# Fitting a Nanobody to YbeY: Mixed Greasy and Polar Ground

The site poses a mixed chemical problem. It sets aromatic and aliphatic side chains beside charged and polar groups, next to a loop whose backbone can also form hydrogen bonds. A binder must cover the greasy parts without leaving the polar ones poorly matched. The target is the endoribonuclease YbeY from the Terrabacteria group, an enzyme linked to ribosomal RNA processing. The binder is a nanobody, a single antibody domain that reaches its target mainly through three loops, CDR1 to CDR3.

All structures and outcomes here are computed, not measured, and any of these predictions may be mistaken.

Target sequence: MKQMENSFVEINRKFLNIIKPQIIKNCAMASLDIGSKSKCKETISISVITKSKMVELNKQFLQENHPTDVLAFPYSENWFFGRPVKNTKRDGEQKNHLGDIFLCFPIVEEQSKTLNTGLNLEINIMVAHGTLHLLGYDHETSDDQKEMIEKTVEIIKHLKLDHIKAKLSLEKRNE

Starting nanobody: DVQLQASGGGSVQAGGSLRLSCVASQNIELFSSMGWYRQVPGSQRERVALIFRTFILYAGSVEGRFTISRDNAKNSIYLQMNNLKPEDSAVYYCRASGKGSYWGQGTQVTVSS

Computed backbone of the complex, before any changes:
């Protein structure tokens, strides 16, 4: 077991009785491991925030005045579909930062009910989705969408969650 | 490669103020996020404040009392802590993430009633 930690999770105090940080950390680590086509040693930060903070974030960076479920901000454009696109020489102990994920818990909770996925599954889907974005996945074409869904389902299966339900839900929300 | 040096801790009575400083050995504009964490023995580190580019988050327990700020010219971030409470007593650490991910050495804050 490696002593070095790649994921840093902070949850707004309002939600700590509902979500354990370890659940999100496990999903992020599985997503890094499965989504990367080479070993990813870069760090990620995941913040679980309120609706008002997501509105603020959306306004500042996307110029939108409403919240969304998850936003992912890559530190750089050094990743493409799980592969680093530049050879970056790494000092021995230095860990580059992959990026930051902000997850709006109230929106994800509402979404889990609307989509009938349940809170635990929906949180893991959102964390996997955000992490795959940091690794350079997107859904601009139908093939890109299919690859991203397949990776998300693989991550969910690895975590021993209901990957069949996840696949069906993900395919429907991308119609 | 990058060193973060935190300072400004000390002992203060409840209701008092302290200002923590964290000086980086390199240009802090290389980091997309910087923040302050605290740790009480036997507990995990808790993030107290974050600056992500221009976006700022606080822990609910300190919002309205603590202010994080950034001075690019001095390669520094600060944590102004007002109206301190005994439960704010902890070792405080600064962190930077971007081109690399680094922690500062801790600085002790002790608030007596």
């Amino acid at each position: 077991m490696k002593q070095m930690e790649n994921s840093f999770v902070e949850i707004n105090r309002k939600f700590l009785n509902i979500i354990k940080p370890q659940i999100i950390k496990n999903c992020a680590m599985a997503s890094l491991d499965i989504g990367s086509k080479s070993k990813c040693k870069e760090t990620i930060s995941i913040s679980v925030i309120t609706k008002s903070k997501m509105v603020e974030l959306n306004k500042q960076f996307l110029q939108e005045n409403h919240p969304t479920d998850v936003l992912a901000f890559p530190y750089s454009e050094n990743w493409f579909f799980g592969r680093p696109v530049k050879n970056t020489k790494r000092d021995g102990e230095q860990k580059n930062h992959l990026g930051d994920i902000f997850l709006c818990f109230p929106i994800v909770e509402e979404q889990s009910k609307t989509l009938n996925t349940g809170l635990n599954l929906e949180i893991n889907i959102m964390v996997a989705h955000g992490t795959l974005h940091l690794l350079g996945y997107d859904h601009e074409t139908s093939d890109d969408q299919k690859e991203m869904i397949e990776k998300t389902v693989e991550i969910i299966k690895h975590l021993k969650l209901d990957h069949i339900k996840a696949k069906l839900s993900l395919e429907k929300r991308n119609e | 490669d990058v060193q973060l040096q935190a300072s400004g801790g000390g002992s203060v009575q409840a209701g008092g103020s302290l200002r923590l400083s964290c000086v980086a050995s390199q240009n802090i504009e290389l980091f997309s996020s910087m923040g302050w964490y605290r740790q009480v023995p036997g507990s995990q580190r808790e993030r107290v404040a974050l600056i992500f580019r221009t976006f700022i988050l606080y822990a609910g327990s300190v919002e309205g009392r603590f202010t994080i700020s950034r001075d690019n010219a001095k390669n520094s971030i600060y944590l102004q802590m007002n109206n301190l409470k005994p439960e704010d007593s902890a070792v405080y650490y600064c962190r930077a993430s971007g081109k690399g991910s680094y922690w500062g050495q801790g600085t002790q804050v002790t608030v007596s009633s």

Numbering runs straight along each chain shown, not by an antibody scheme. In the starting model, binder CDR2 lies over target I49, F61 and F102, CDR3 runs along target Q94 to H97, and CDR1 meets target Y75. Each candidate is compared with the parent, the design that currently leads.

## 1. S33R

In CDR1, the edit S33R replaces a small polar side chain with a long, positively charged one. Does the site accept it?

Result: The edit is expected to reduce affinity greatly, and the parent stays. S33 only grazes target D100 in the parent. With R33 the model finds no reliable placement, so no new contacts can be read. A plausible inference is that the spot has no room for so large a side chain.

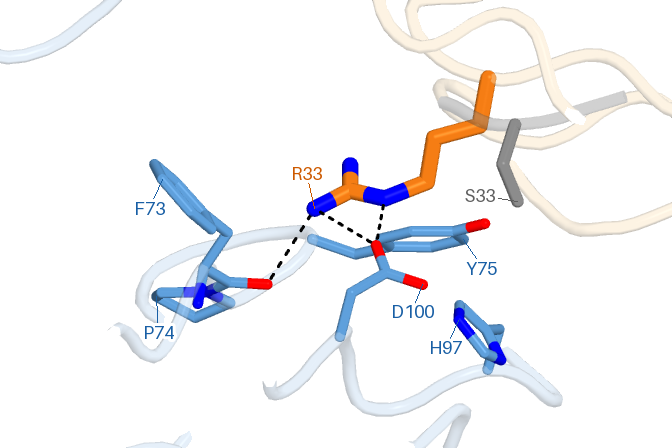
Binder edit S33R, with the old side chain gray, the new one orange, and target residues including Y75, H97 and D100 blue. The close-ups each come from a single predicted structure, whose polar contacts are dashed; the discussion ignores those that don't recur across predictions.

## 2. R53K

In CDR2, the edit R53K keeps the positive charge but changes the side chain that carries it. Does that matter?

Result: Predicted affinity is essentially unchanged, and the parent is kept. R53 lies against target F61, and K53 does the same. The likely reason is that the two side chains are alike in charge and length.

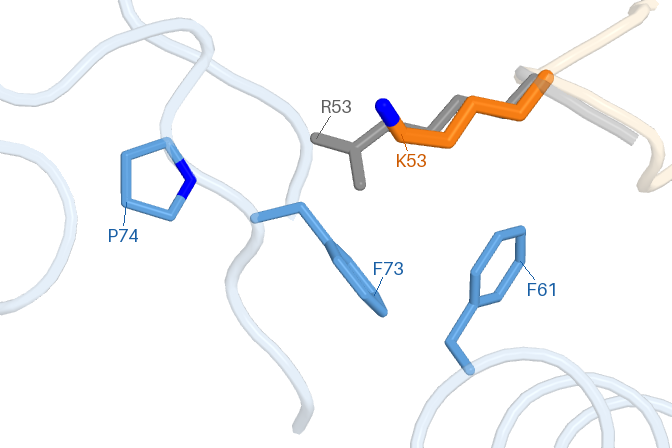
Binder edit R53K beside target F61, F73 and P74.

## 3. L57V

Also in CDR2, the edit L57V trims a nonpolar side chain slightly. Is valine enough here?

Result: Predicted affinity decreases sharply, so the parent remains. L57 touches target I49, K53 and F102; V57 has no trustworthy modelled position. Valine is still nonpolar but smaller, which suggests that it fills this spot less well.

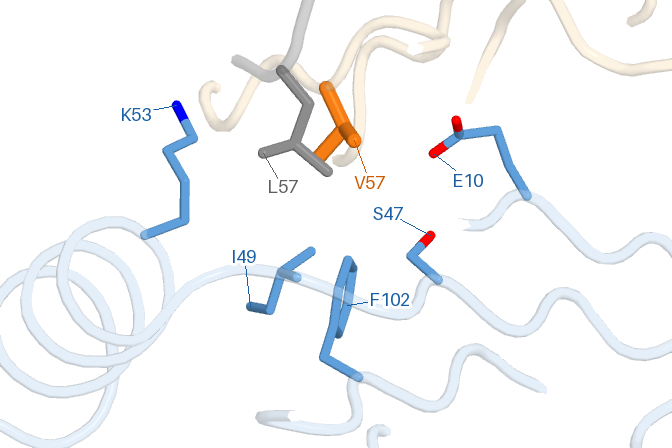
Binder edit L57V near target I49, K53 and F102, with E10 and S47 also drawn.

## 4. G98I with G100T

This candidate carries two CDR3 edits, G98I and G100T, both giving side chains to glycines. Can the loop take them together?

Result: The modelled interaction gets much weaker, and the parent is unchanged. G98 shares a backbone-to-backbone hydrogen bond with target H97, while G100 sits close to target Q94 to H97 with little real contact. The candidate's placement is too uncertain to show what replaces them. Added bulk may disturb the loop, but the pair cannot say which edit matters more.

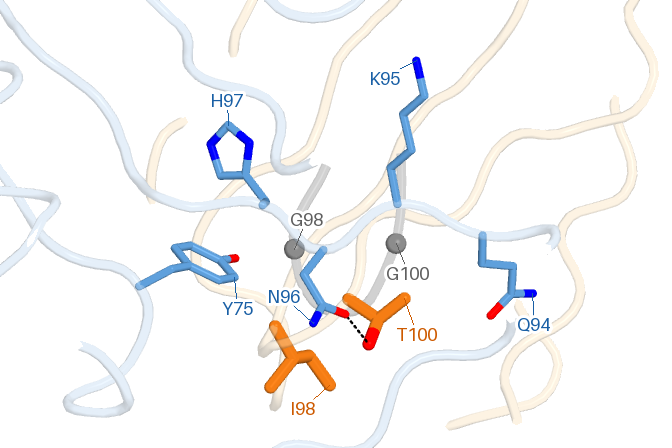
Binder edits G98I and G100T near target Y75, Q94, K95, N96 and H97.

## 5. G100L

Now CDR3 position 100 changes alone, with G100L adding a nonpolar side chain. Does the extra surface help?

Result: The edit is expected to reduce affinity, a plain loss, and the parent stays. L100 does gain contact with target Q94, K95 and N96, and K99 forms a backbone hydrogen bond with H97. In exchange, G98 loses its own bond with H97, L30 loses its backbone bond to Y75, and S101 leaves T43. The new contact apparently does not repay these changes nearby.

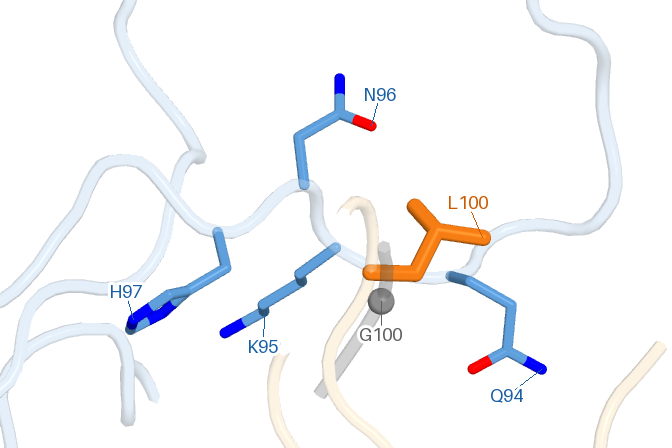
Binder edit G100L beside target Q94, K95, N96 and H97.

## 6. I56N

In CDR2, the edit I56N exchanges a nonpolar side chain for a polar one. What follows?

Result: Predicted affinity falls steeply, and the parent holds its place. The only listed contact of I56 is a hydrogen bond from its backbone to target K53, and N56 cannot be placed with confidence. Since the isoleucine side chain has no listed target contact, the contacts do not explain the size of the loss.

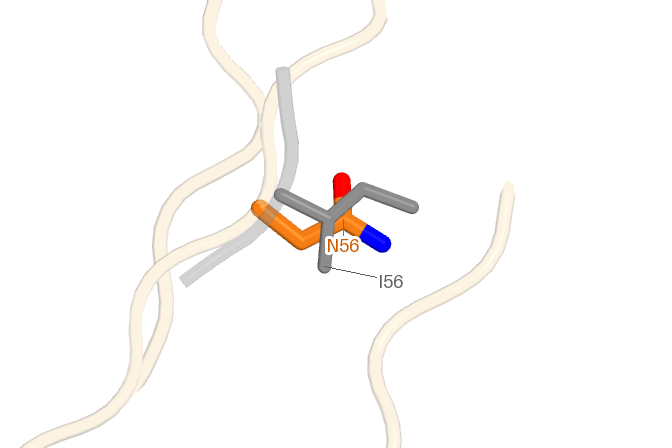
Binder edit I56N, with no target residue close enough to be drawn.

## 7. K99S with G100P

Two neighbouring CDR3 edits arrive together: K99S removes a long charged side chain, and G100P puts a rigid residue in place of a flexible one. How does the pair fare?

Result: The modelled interaction gets stronger, and this candidate becomes the parent. K99 gives up its backbone hydrogen bond to target Y75, but S99 still touches Y75 and adds N96. P100 rests on Q94, which G100 only grazed. Elsewhere, the side chains of R47 and S101 gain hydrogen bonds to S45 and to the K95 backbone, while F55 loses F61 and S101 loses T43. Proline's rigidity may steady the loop, but the two edits are not separated.

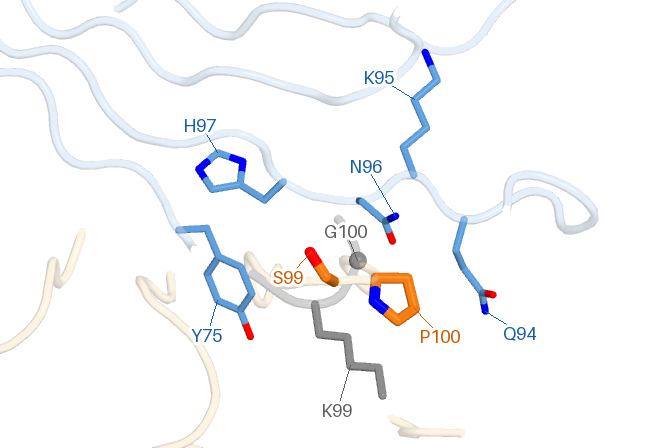
Binder edits K99S and G100P near target Y75, Q94, K95, N96 and H97.

## 8. F52L

In CDR2, the edit F52L replaces an aromatic side chain with a smaller aliphatic one. Is the ring needed?

Result: Predicted affinity increases, and F52L joins the parent. L52 keeps target F61 and F102 but gives up F73 and D100. L50 now reaches F102 and S97 reaches Y75, while L30 loses its backbone hydrogen bond to Y75, S99 leaves Y75 and R95 leaves F8. With contacts both won and lost, the list does not clearly account for the gain.

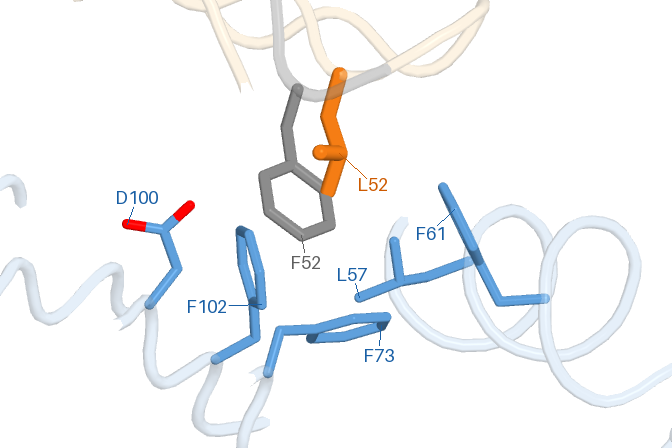
Binder edit F52L near target L57, F61, F73, D100 and F102.

## 9. L50W with S97Y

The edits L50W in CDR2 and S97Y in CDR3 both install large aromatic side chains. Is there space for them?

Result: The pair is expected to reduce affinity severely, so the parent stands. L50 touches target F102, and S97 touches Y75 and H97. The model settles on no dependable position for the candidate. Crowding is a reasonable inference, though either edit could be responsible.

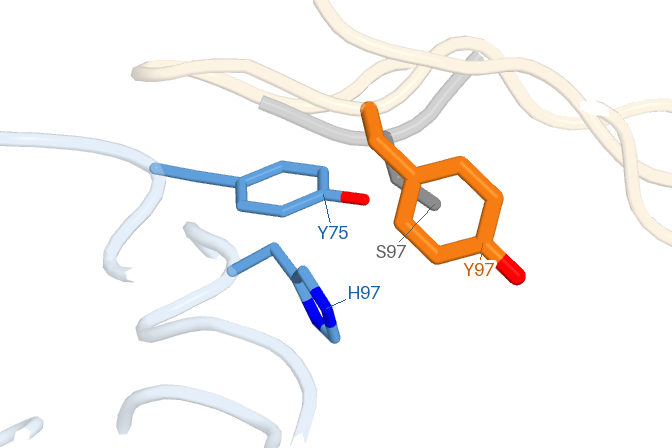
Binder edit S97Y beside target Y75 and H97.

## 10. S32M

In CDR1, the edit S32M turns a small polar side chain into a longer, nonpolar one. Does this suit the surface?

Result: The modelled interaction becomes stronger, and S32M is carried forward in the parent. Both S32 and M32 lie against target Y75; methionine probably offers that aromatic residue more nonpolar surface. Nearby, the R95 side chain gains a hydrogen bond to the K95 backbone, and S101 gains contact with N96 and a backbone hydrogen bond to it. G98 loses its bond with H97.

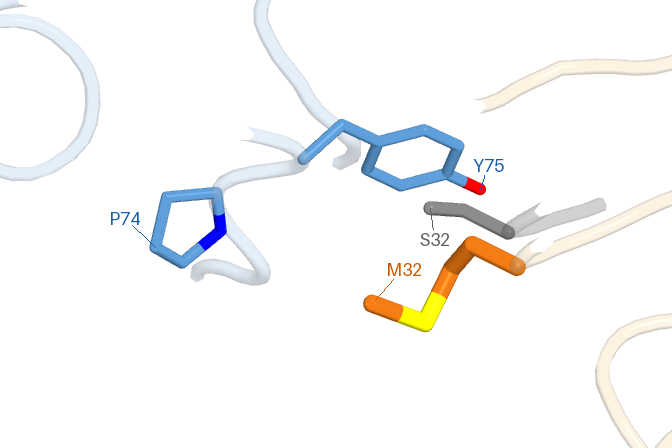
Binder edit S32M beside target P74 and Y75.

## 11. T54I

The CDR2 edit T54I trades a side chain that can hydrogen-bond for one that cannot. What does the site make of it?

Result: Predicted affinity drops heavily, and the parent is retained. T54 bonds to target Q60 through both its backbone and its side chain. I54 has no confident placement, but its side chain cannot restore the second bond, a likely part of the loss.

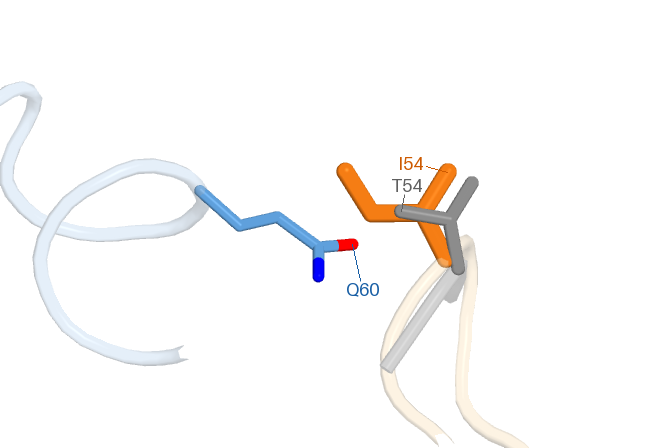
Binder edit T54I, laid onto the earlier design's pose, beside target Q60.

## 12. L57F

CDR2 position 57 returns, this time with a larger aromatic side chain through L57F. Is bigger better?

Result: The edit is expected to reduce affinity, clearly but not drastically, so the parent stays. F57 keeps the old contacts with target I49, K53 and F102 and adds target L57. More contact does not bring a better prediction. Since smaller valine also loses, leucine's size appears to suit this spot.

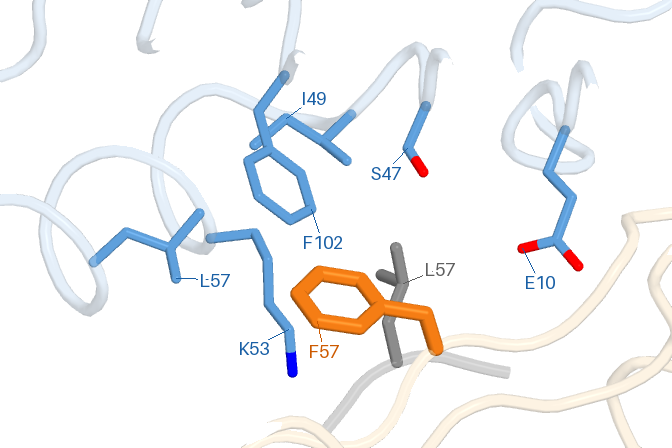
Binder edit L57F near target I49, K53, L57 and F102, with E10 and S47 also drawn.

## 13. R53G

At CDR2 position 53, the edit R53G removes the side chain altogether. Is it missed?

Result: The predicted strength of binding hardly moves, and the parent is kept. R53 rests on target F61, whereas G53 merely skims Q60. Binder G60 also loses its backbone hydrogen bond to R13. Because lysine was neutral too, the side chain here seems to contribute little.

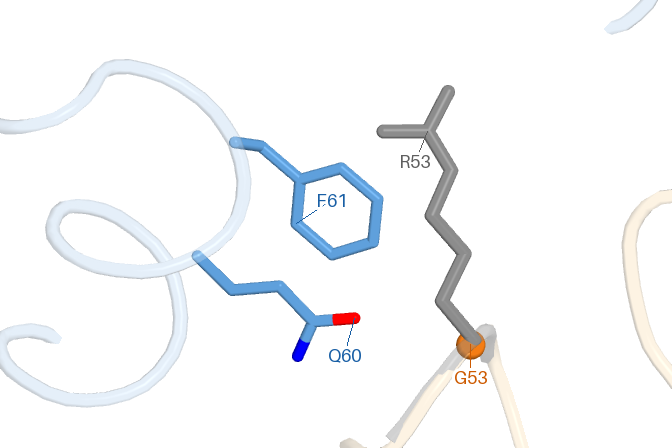
Binder edit R53G near target Q60 and F61.

## 14. L50G with S101N

This candidate joins L50G in CDR2, which strips away a nonpolar side chain, to S101N in CDR3, which enlarges a polar one. Can one offset the other?

Result: The modelled interaction gets far weaker, and the parent remains. G50 loses the contact with target F102. N101 bonds to T43 and the K95 backbone and touches H97, but the contacts of S101 with N96 disappear. The whole binder shifts: S33 leaves Y75, R47 loses its bond to S45, and L57 leaves I49. Losing nonpolar surface at position 50 may contribute, but the edits cannot be judged separately.

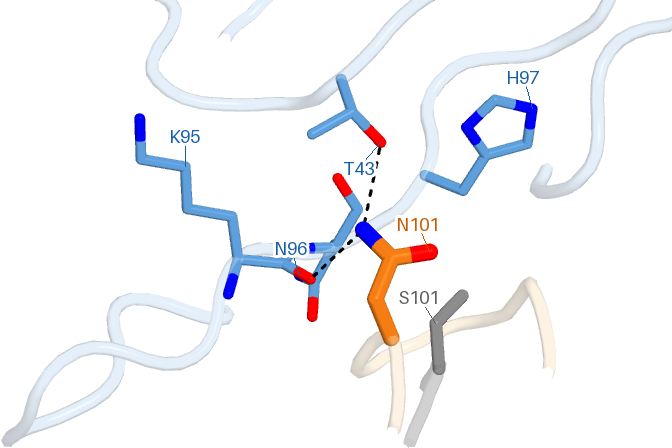
Binder edit S101N near target T43, K95, N96 and H97.

## 15. F55Y

In CDR2, the edit F55Y keeps the aromatic ring and adds a hydroxyl group. Does so small a change register?

Result: Predicted affinity decreases by a large margin, leaving the parent in place. F55 touches target K53, E56, L57 and F102, but Y55 has no pose that can be trusted. As the hydroxyl is the only difference, the spot probably tolerates added polarity or size poorly.

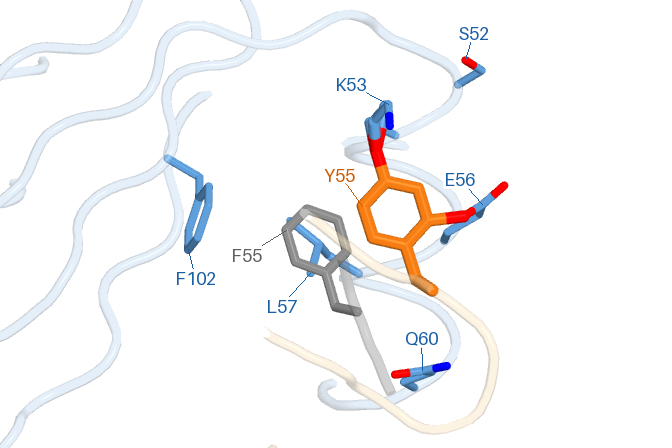
Binder edit F55Y near target K53, E56, L57 and F102, with S52 and Q60 also drawn.

## 16. R95Y

In CDR3, the edit R95Y exchanges a charged side chain for an aromatic one. Can a ring do the same work?

Result: The edit is expected to reduce affinity, a plain loss, and the parent stays. The R95 side chain bonds to target T43, H97 and the K95 backbone, and also lies against H97. Y95 holds no lasting target contact, and S33 leaves Y75. Tyrosine likely cannot replace arginine's several hydrogen bonds.

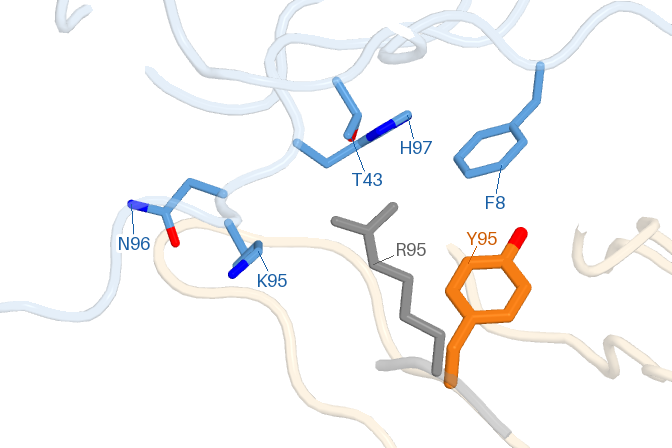
Binder edit R95Y near target F8, T43, K95, N96 and H97.

## 17. S97L

In CDR3, the edit S97L puts a nonpolar side chain where a small polar one stood. Does the swap pay?

Result: Predicted affinity stays about level, so the parent is not replaced. L97 touches target Y75 and H97, just as S97 does. R95 gains contact with T43 but loses its bond to H97, S101 loses its bond to the H97 backbone, and S33 leaves Y75. These losses may cancel any benefit of the larger side chain.

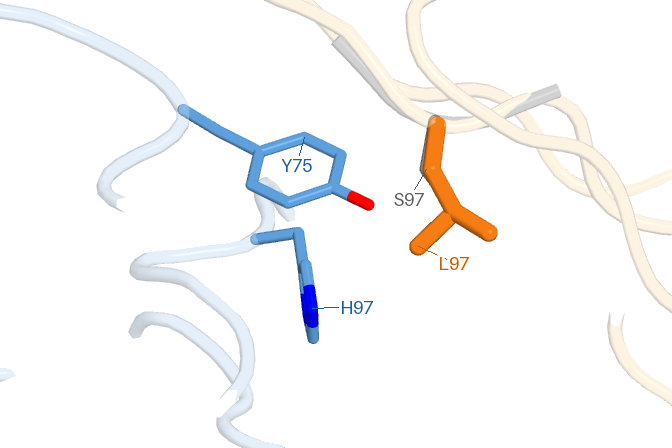
Binder edit S97L beside target Y75 and H97.

## The best design

The overall best carries S32M, F52L, K99S and G100P. Its predicted affinity is far higher than that of the starting nanobody.

Final nanobody: DVQLQASGGGSVQAGGSLRLSCVASQNIELFMSMGWYRQVPGSQRERVALILRTFILYAGSVEGRFTISRDNAKNSIYLQMNNLKPEDSAVYYCRASGSPSYWGQGTQVTVSS

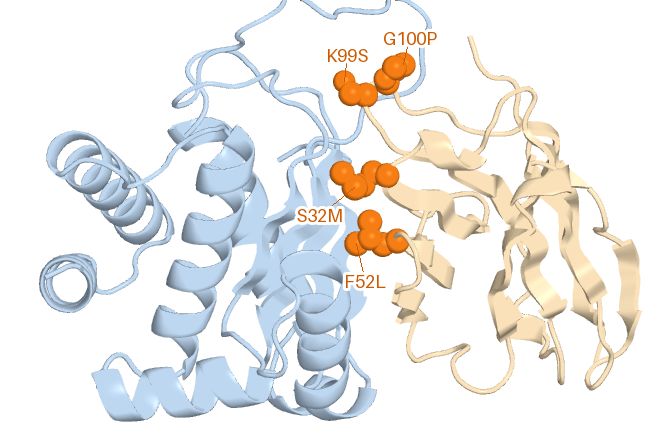
The whole final complex, with the target pale blue, the binder pale orange, and side chains that differ from the start as orange spheres.

## What this target wants from a binder

The predictions favor a nonpolar CDR2 core. Leucine at 57 outperforms both valine and phenylalanine against target I49, K53 and F102, and phenylalanine at 55 should not become tyrosine. Leucine at 52 is preferred to phenylalanine. Leucine at 50 looks worth keeping against F102, though both of its replacements came with a second edit.

Polar partners matter beside that core. Threonine at 54 suits target Q60, and arginine at 95 suits T43, H97 and the K95 backbone. Isoleucine at 56 is favored over asparagine, for reasons the contacts leave open.

Against target Y75, methionine at 32 is favored over serine, while position 33 should stay small rather than take arginine. In CDR3, serine at 99 with proline at 100 is favored as a pair; leucine at 100 is not, and glycine at 98 is best left alone, although its only test was a double edit. Serine at 101 is also the cautious choice, for the same reason.

Positions 53 and 97 offer freedom: lysine or glycine at 53, and leucine at 97, change little in the predictions. What to avoid is bulk, polarity or lost hydrogen bonding where the fit is already close, and the assumption that more contact always brings a higher predicted affinity.